An arginine in a loop near the C-terminus of the target, a DUF4258 domain-containing protein, sits among the VH loops of an antibody Fv, at a site rich in positive charge.

Target: MVAMKFKCTQYFQAVRTRPDRAMIEDDWILRTLQSPDHEVIQADGRIRRWKRIEEREGRYLRVILLPDGETVHNAFFDRRFKL

Starting Fv: VH: EVQLVESGGGLVQPDGSLRLSCAVSGYTIDDYSVMNWIRQTPGKGLEWVASVYAGGSTEYNPSVKGRITISRDGSKNTFYLQMNSLRAEDTAVYYCAKPNEDEDSDAFEVWGQGTLVTVSS VL: DIQLTQSPSSLSASVGDRVTITCRASKSVSEFGQNWLNWYQQKPGRAPKLLIYAASRLQSGVPSRFSGSGSGTHFTLTISSLQPEDFATYYCQQDYSPPYTFGQGTKVEIK

Predicted starting complex, target first:
Amino acid sequence: MVAMKFKCTQYFQAVRTRPDRAMIEDDWILRTLQSPDHEVIQADGRIRRWKRIEEREGRYLRVILLPDGETVHNAFFDRRFKL
Amino acid sequence: EVQLVESGGGLVQPDGSLRLSCAVSGYTIDDYSVMNWIRQTPGKGLEWVASVYAGGSTEYNPSVKGRITISRDGSKNTFYLQMNSLRAEDTAVYYCAKPNEDEDSDAFEVWGQGTLVTVSS
Amino acid sequence: DIQLTQSPSSLSASVGDRVTITCRASKSVSEFGQNWLNWYQQKPGRAPKLLIYAASRLQSGVPSRFSGSGSGTHFTLTISSLQPEDFATYYCQQDYSPPYTFGQGTKVEIK
């Protein structure tokens, strides 16, 4: 299955093959898009959403969206998000 | 283009206090903006000092914990490093530096030019 | 705390030489397929400049003669063909766990 479950940038598609990104499941990204624990709009209009991922010891996944609110640019486990 | 400019360094006596500033241009800081302070001495090289994270949590090198406070002020687009109870070993060039916030690396991508703090007896 | 030890502390080389600098960590700085080890270049009177992050990823705008490799506790920075502008001190740095630490530096002198 090649179809993405969400819109994404060419950058996102390119970095997904890296070893540090290949372990991030589409379902975790979808949960973050649909039911984020927290959301911030950046000064440039990009959107940061965070979701706690219980399957990965409760680490927070950060998803970076373009200003359209739906196109995924990046996703990674965020060590800089500390409540 | 993001630029960081430190200021506020100078000569200070032992047990004195000093506030360093890191003025930011190229973006507007908010409650989720991160920043780091790193210092450098000829004898000890580069040393991480402090970080402020998204949401306002802070972290300090144990060598400075309790004497140093990092903060930010969105109205002035500036981060601060408040330094108290200064010691001779705090003499250094102080840099602010930030990671690429759209990436998962904490590597220091953008640095200021540095400001010199001299603690003399 | 994770100590980083670079070798050599200094070296002299000619333009065109291949230069290799090593960085050894007292504990592993690798986890979940990522290597939390970075390399910086610093010229006198200037702030450090990021060259390599995540052990092997080239920072934007950095010449391709710079490369990094390694994992766990052993890392290398390689300059494949030394240029006159590469005279500088090089530092490794770990961003795996606080306190974040730097190596002591390797000074590269041109002949």

All structures and binding effects here are computed rather than measured, and may be mistaken. Binder residues carry VH or VL and are numbered sequentially along each chain; unprefixed residues belong to the target.

That arginine is R80. At the start, VH Y53 and VH P99 rest against it, while acidic CDR-H3 residues pair with R21, R46, R79 and R80 itself. Each trial edits the incumbent, the best design so far, and is compared with it.

What does VL R57I do in CDR-L2?

Result: The ranking is essentially unchanged, and the incumbent stays. The arginine forms a salt bridge with D20 but lies against the like-charged R18. Isoleucine keeps the R18 contact and removes both attraction and repulsion, which may roughly cancel.

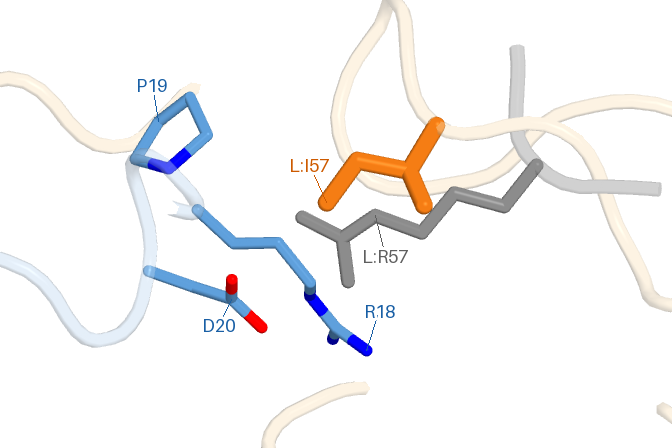
VL R57I beside R18, P19 and D20, with the old side chain gray, the new one orange and target residues blue. The close-ups each come from a single predicted structure, whose polar contacts are dashed; only those that persist from model to model count as bonds in the text.

How does VL S97W fare in CDR-L3?

Result: It ranks about level and is not kept. Neither serine nor tryptophan makes lasting contact with the target, so the large ring apparently finds no surface to use.

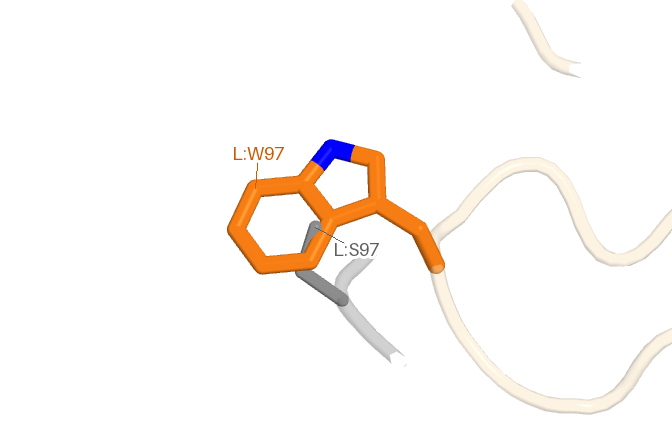
VL S97W, with no target residue near enough to draw.

What follows from VH P99Y in CDR-H3?

Result: The variant underperforms in silico and is dropped. Proline lies against R80, whereas the tyrosine design cannot be placed reliably on the target. Proline restricts the backbone and may help shape this acidic loop, though no dependable contacts confirm that.

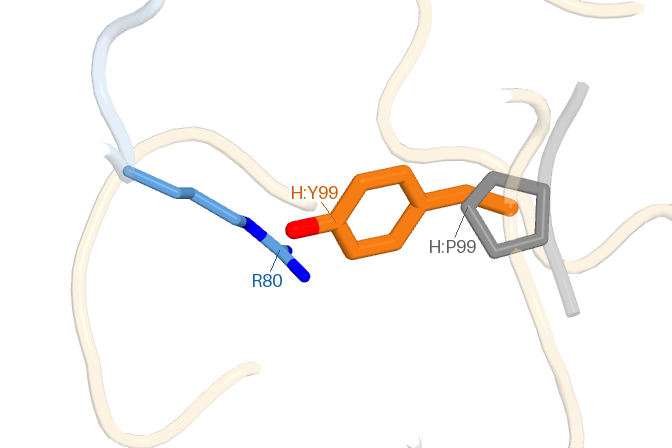
VH P99Y with R80.

What about VL F32Y, which adds a hydroxyl in CDR-L1?

Result: This edit is computed to be favorable and enters the incumbent. Phenylalanine leans on R59, while tyrosine only grazes P19 and D20, and VL D95 loses its salt bridge to R79. These contacts do not explain the gain.

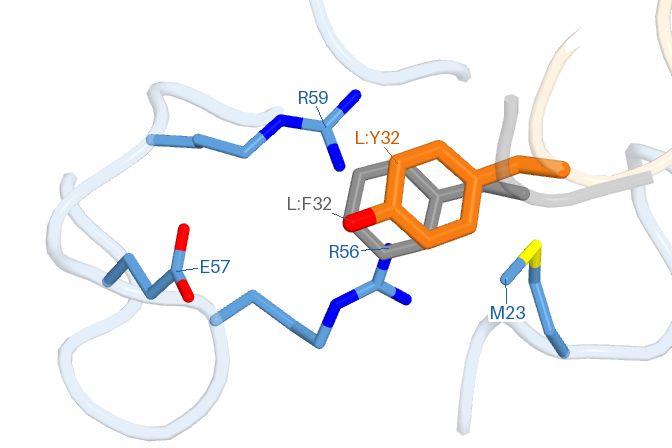
VL F32Y with M23, R56, E57 and R59.

How does VH G55N affect CDR-H2?

Result: It ranks lower, so glycine stays. Glycine skims K82 and L83, and asparagine makes similarly faint contact with R80, F81 and K82. Next door, VH A54 loses its backbone hydrogen bond to R80 and its packing against F81, suggesting that glycine's flexibility helps the loop fit.

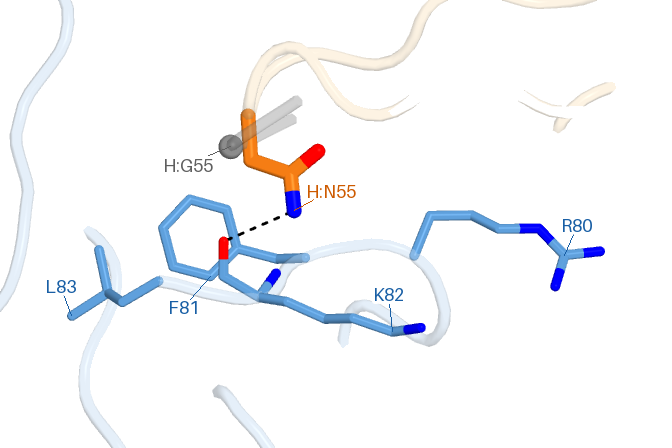
VH G55N near R80, F81, K82 and L83.

What happens when VH S57F, VH D106Q, VL Q34N and VL R57H come together?

Result: The set is computed to be unfavorable and is discarded. VH F57 still touches K82 but lacks serine's hydrogen bond to its backbone. Neutral VH Q106 gives up the salt bridges to R79 and R80, and VL H57 the one to D20, although VL N34 makes closer contact with D20. Lost polar pairing is a plausible cause, but no single edit can be blamed.

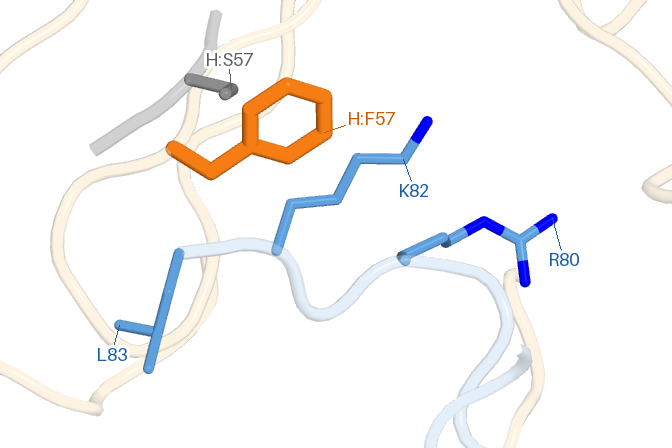
VH S57F with R80, K82 and L83.

What does the extra methyl of VL G33A do in CDR-L1?

Result: The design outperforms the incumbent in silico and replaces it. Glycine only brushes P19 and D20, whereas alanine settles against P19 in a target helix. This small nonpolar contact may account for the gain, along with the returning salt bridge from VL D95 to R79, even as CDR-H2 loses hydrogen bonds.

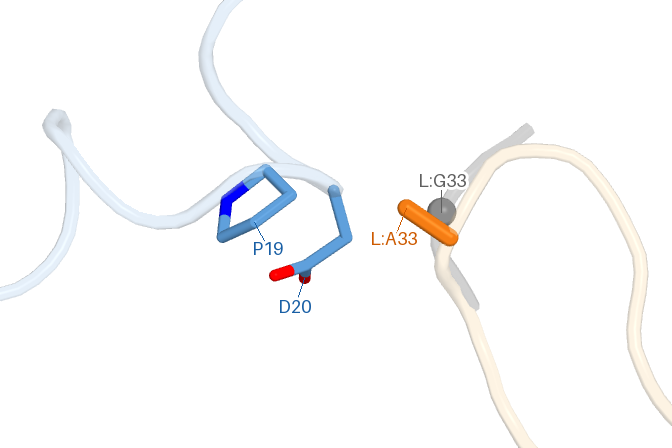
VL G33A beside P19 and D20.

How do VH V34T, VH A54S, VH T58A and VL Y96L fare as a group?

Result: They rank higher, and all four are carried forward. In CDR-H1, VH T34 reaches R80, where valine had no stable contact. VH S54 keeps alanine's packing against F81 and hydrogen-bonds to the R80 backbone through both its own backbone and its hydroxyl. VH position 58 stays out of contact, and VL L96 keeps a backbone bond to R79 while losing that to R80. A closer VH fit around R80 may be responsible, but the edits are not tested separately.

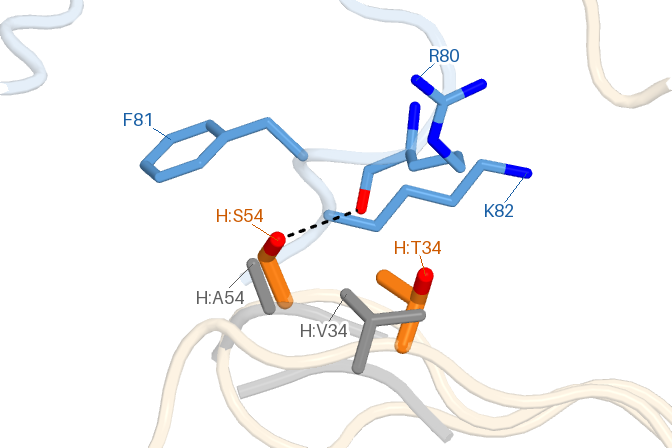
VH A54S and VH V34T with R80, F81 and K82.

What comes of VH Y53K in CDR-H2?

Result: It ranks far lower and is rejected. Tyrosine lies against R80 and K82, but lysine hardly reaches R80, and VH S57 and VH E59 lose their polar links to K82. The likely trouble is that a broad packing surface gives way to a positive charge among other positive charges.

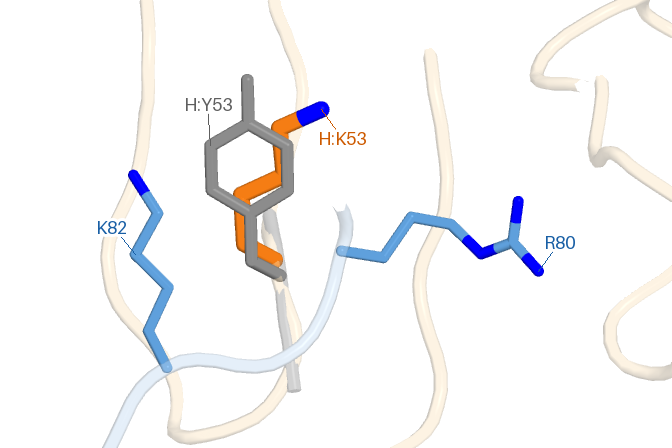
VH Y53K with R80 and K82.

And VH Y32R, in CDR-H1?

Result: Arginine underperforms in silico, leaving the incumbent in place. Tyrosine covers a hydrophobic patch of V40, W50 and F81. Arginine retains V40 and F81 and hydrogen-bonds to H38 and the K82 backbone, but loses W50, while CDR-H2 sheds contacts with R80 and K82. The patch seems better suited to an aromatic ring.

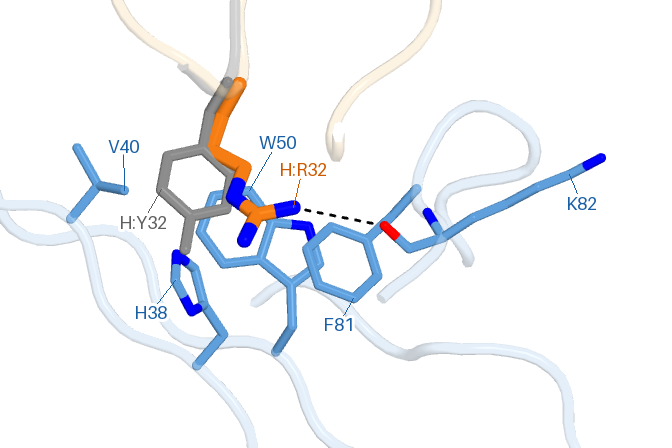
VH Y32R among H38, V40, W50, F81 and K82.

Where does VL L96F, in CDR-L3, leave the design?

Result: It ranks higher and becomes the incumbent. Leucine and phenylalanine make the same backbone hydrogen bond to R79, so the local contact does not explain the difference. The effect may be indirect: VH D102 now meets I64, VH E103 hydrogen-bonds to Y11, and VH D104 pairs with R21.

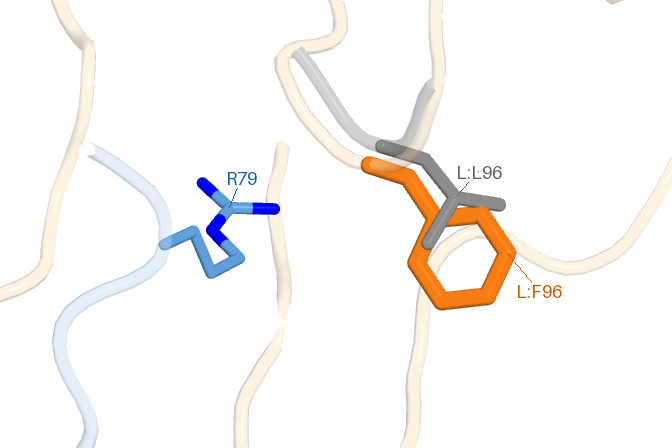
VL L96F beside R79.

What is the effect of VL W36E in CDR-L1?

Result: It is computed to be strongly unfavorable, and tryptophan stays. The indole rests against R79, while glutamate scarcely touches that arginine and forms no salt bridge. VH Y32 and VH T34 also lose packing. Opposite charge alone seems a poor substitute for a ring that reaches the arginine.

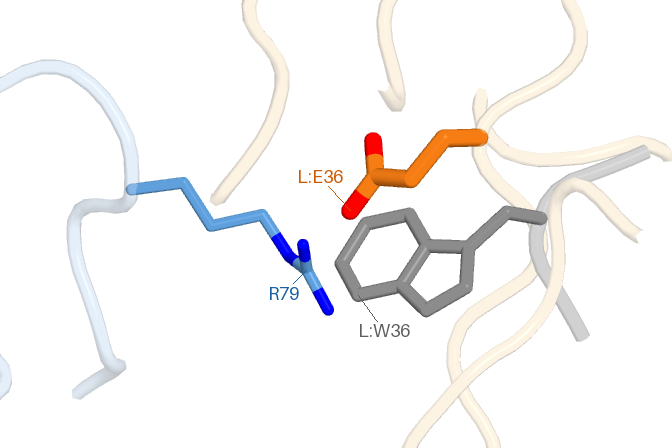
VL W36E with R79.

How does the design respond to VH D102I in CDR-H3?

Result: It underperforms by a wide margin in silico, and the edit is dropped. Aspartate forms a salt bridge with R46, touches I64 and bonds through its backbone to N74. Isoleucine cannot pair with R46, a possible cause, but its complex is too uncertain for contacts to be read.

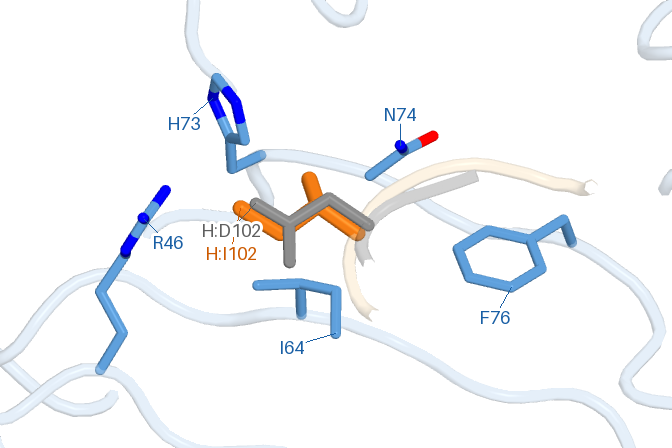
VH D102I with R46, I64, H73, N74 and F76.

What about a small polar residue there, VH D102S?

Result: Serine also ranks far lower, so aspartate remains. The backbone bond to N74 survives and another forms to R21, but the R46 salt bridge and I64 contact disappear. Since both hydrophobic and polar replacements fare poorly, the negative charge is probably what matters.

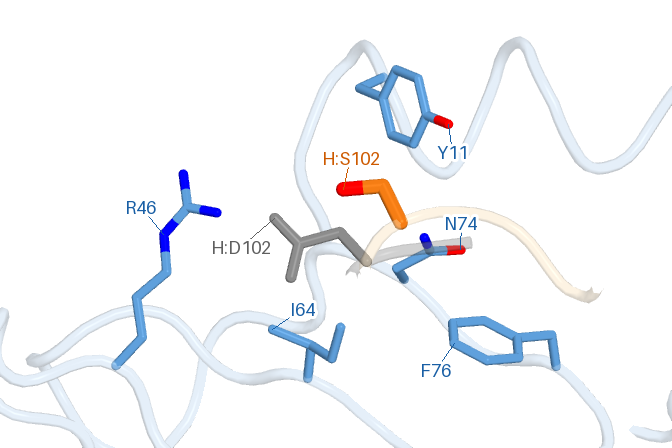
VH D102S with Y11, R46, I64, N74 and F76.

What does VL Y32H change in CDR-L1?

Result: The computed effect is highly unfavorable, and the edit is not kept. In the current incumbent, tyrosine nestles against M23, R56 and E57 and hydrogen-bonds to E57. Histidine merely grazes D20, and VL A33 loses its own contact with D20. The smaller ring may be unable to span this patch.

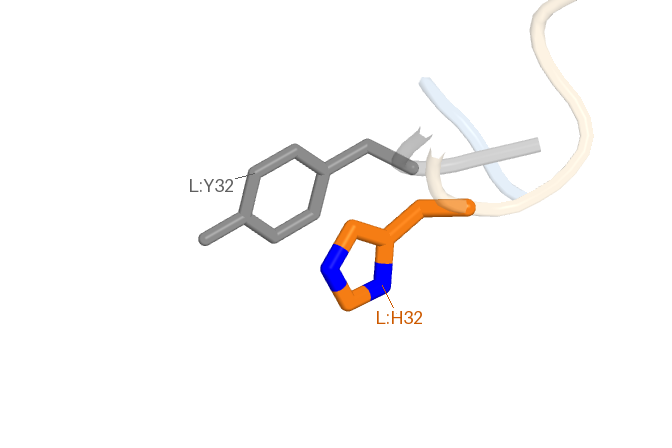
VL Y32H, with the old binder laid onto the new pose and no target residue near enough to draw.

How do VH T34I, VL A33I, VL Q34E and VL W36Y work together?

Result: The combination ranks far below the incumbent and is set aside. VH I34 loosens from R80, and VL I33 keeps P19 but loses D20 and M23. VL E34 trades contact with D20 for a salt bridge to R59, while VL Y36 still lies against R79. Elsewhere, VH D102 parts from R46. Bulkier residues at snug positions may displace the binder, though their individual effects are unknown.

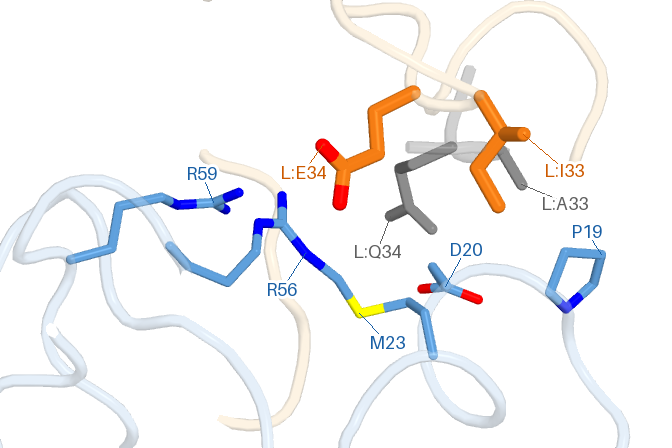
VL A33I and VL Q34E with P19, D20, M23, R56 and R59.

What happens with VH Y32E, VL Y32K, VL Q34K and VL W36Y?

Result: They underperform heavily in silico, and none is retained. In the incumbent, VH Y32 covers H38, V40, W50 and F81, VL Y32 meets M23, R56 and E57, VL Q34 touches D20, and VL W36 lies against R79. The variant has no reliable placement. Exchanging packed rings for charges could explain this, but the cause is not isolated.

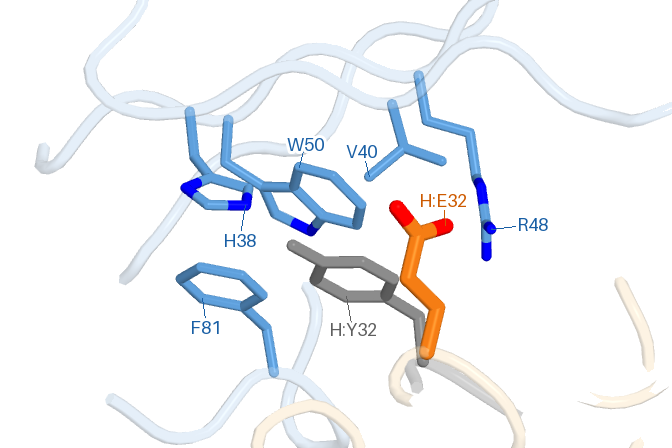
VH Y32E, laid onto the earlier design's pose, with H38, V40, R48, W50 and F81.

What do VH D30E, VH E103D, VH S105G and VL F96N do jointly?

Result: The design ranks much lower, and the incumbent stands. VH E30 loses the salt bridge to R48 and only brushes A43. The shorter VH D103 still pairs with R21 but loses hydrogen bonds to Y11 and R80. VH G105 gives up a backbone bond to R80, and VL N96 moves its backbone bond from R79 to R80. Net charge is unchanged, which suggests that reach and loop geometry also matter, without singling out an edit.

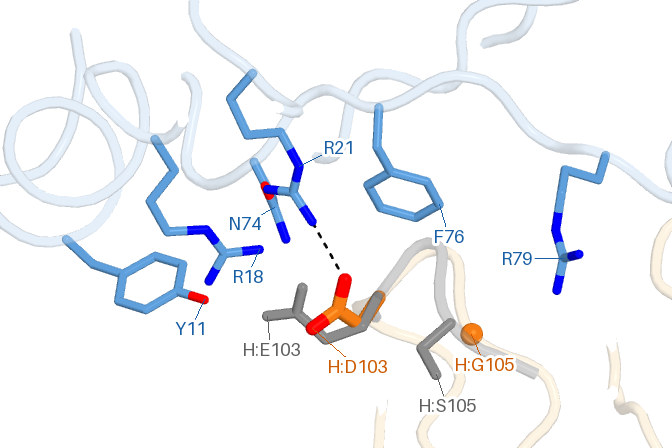
VH E103D and VH S105G with Y11, R18, R21, N74, F76 and R79.

Which design is best overall?

It is the incumbent established by VL L96F, which ranks far higher than the start in silico. Its net edits are VH V34T, VH A54S, VH T58A, VL F32Y, VL G33A and VL Y96F, and its interface is predicted with confidence.

Final Fv: VH: EVQLVESGGGLVQPDGSLRLSCAVSGYTIDDYSTMNWIRQTPGKGLEWVASVYSGGSAEYNPSVKGRITISRDGSKNTFYLQMNSLRAEDTAVYYCAKPNEDEDSDAFEVWGQGTLVTVSS VL: DIQLTQSPSSLSASVGDRVTITCRASKSVSEYAQNWLNWYQQKPGRAPKLLIYAASRLQSGVPSRFSGSGSGTHFTLTISSLQPEDFATYYCQQDFSPPYTFGQGTKVEIK

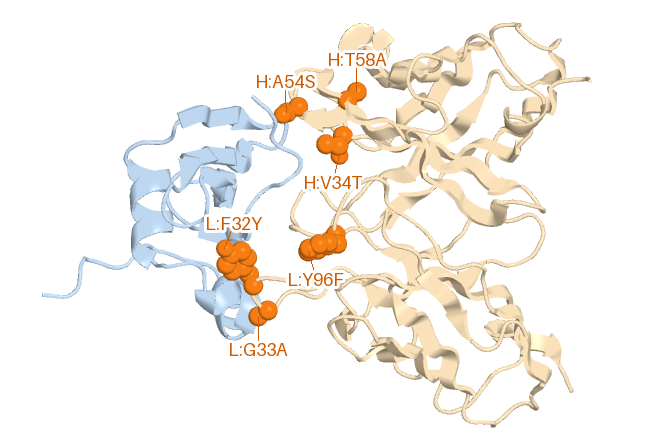
The whole final complex, with the target pale blue, the binder pale orange and side chains that differ from the start as orange spheres.

What does this target want from a binder?

The predictions favor an acidic CDR-H3 matched to the target's arginines. The clearest case is aspartate at VH 102, facing R46. In the modelled interface, VH E103 and VH D104 also pair with R21, and VH E101, VH D106 and VL D95 engage the loop bearing R79 and R80.

Around those charges, the predictions favor aromatic rings: VH Y32 on the hydrophobic patch, VH Y53 against R80 and K82, VL W36 against R79, and VL Y32 by M23 and E57. Phenylalanine is preferred to leucine at VL 96, perhaps indirectly. Compact residues suit the close approaches, with alanine at VL 33, glycine at VH 55 and proline at VH 99. VH T34 and VH S54 fit near R80, though their benefit is seen only as part of a group.

The predictions argue against neutralizing VH D102, shortening the ring at VL 32, or replacing the packed aromatics with charged side chains, even when the new charge is opposite to the target's.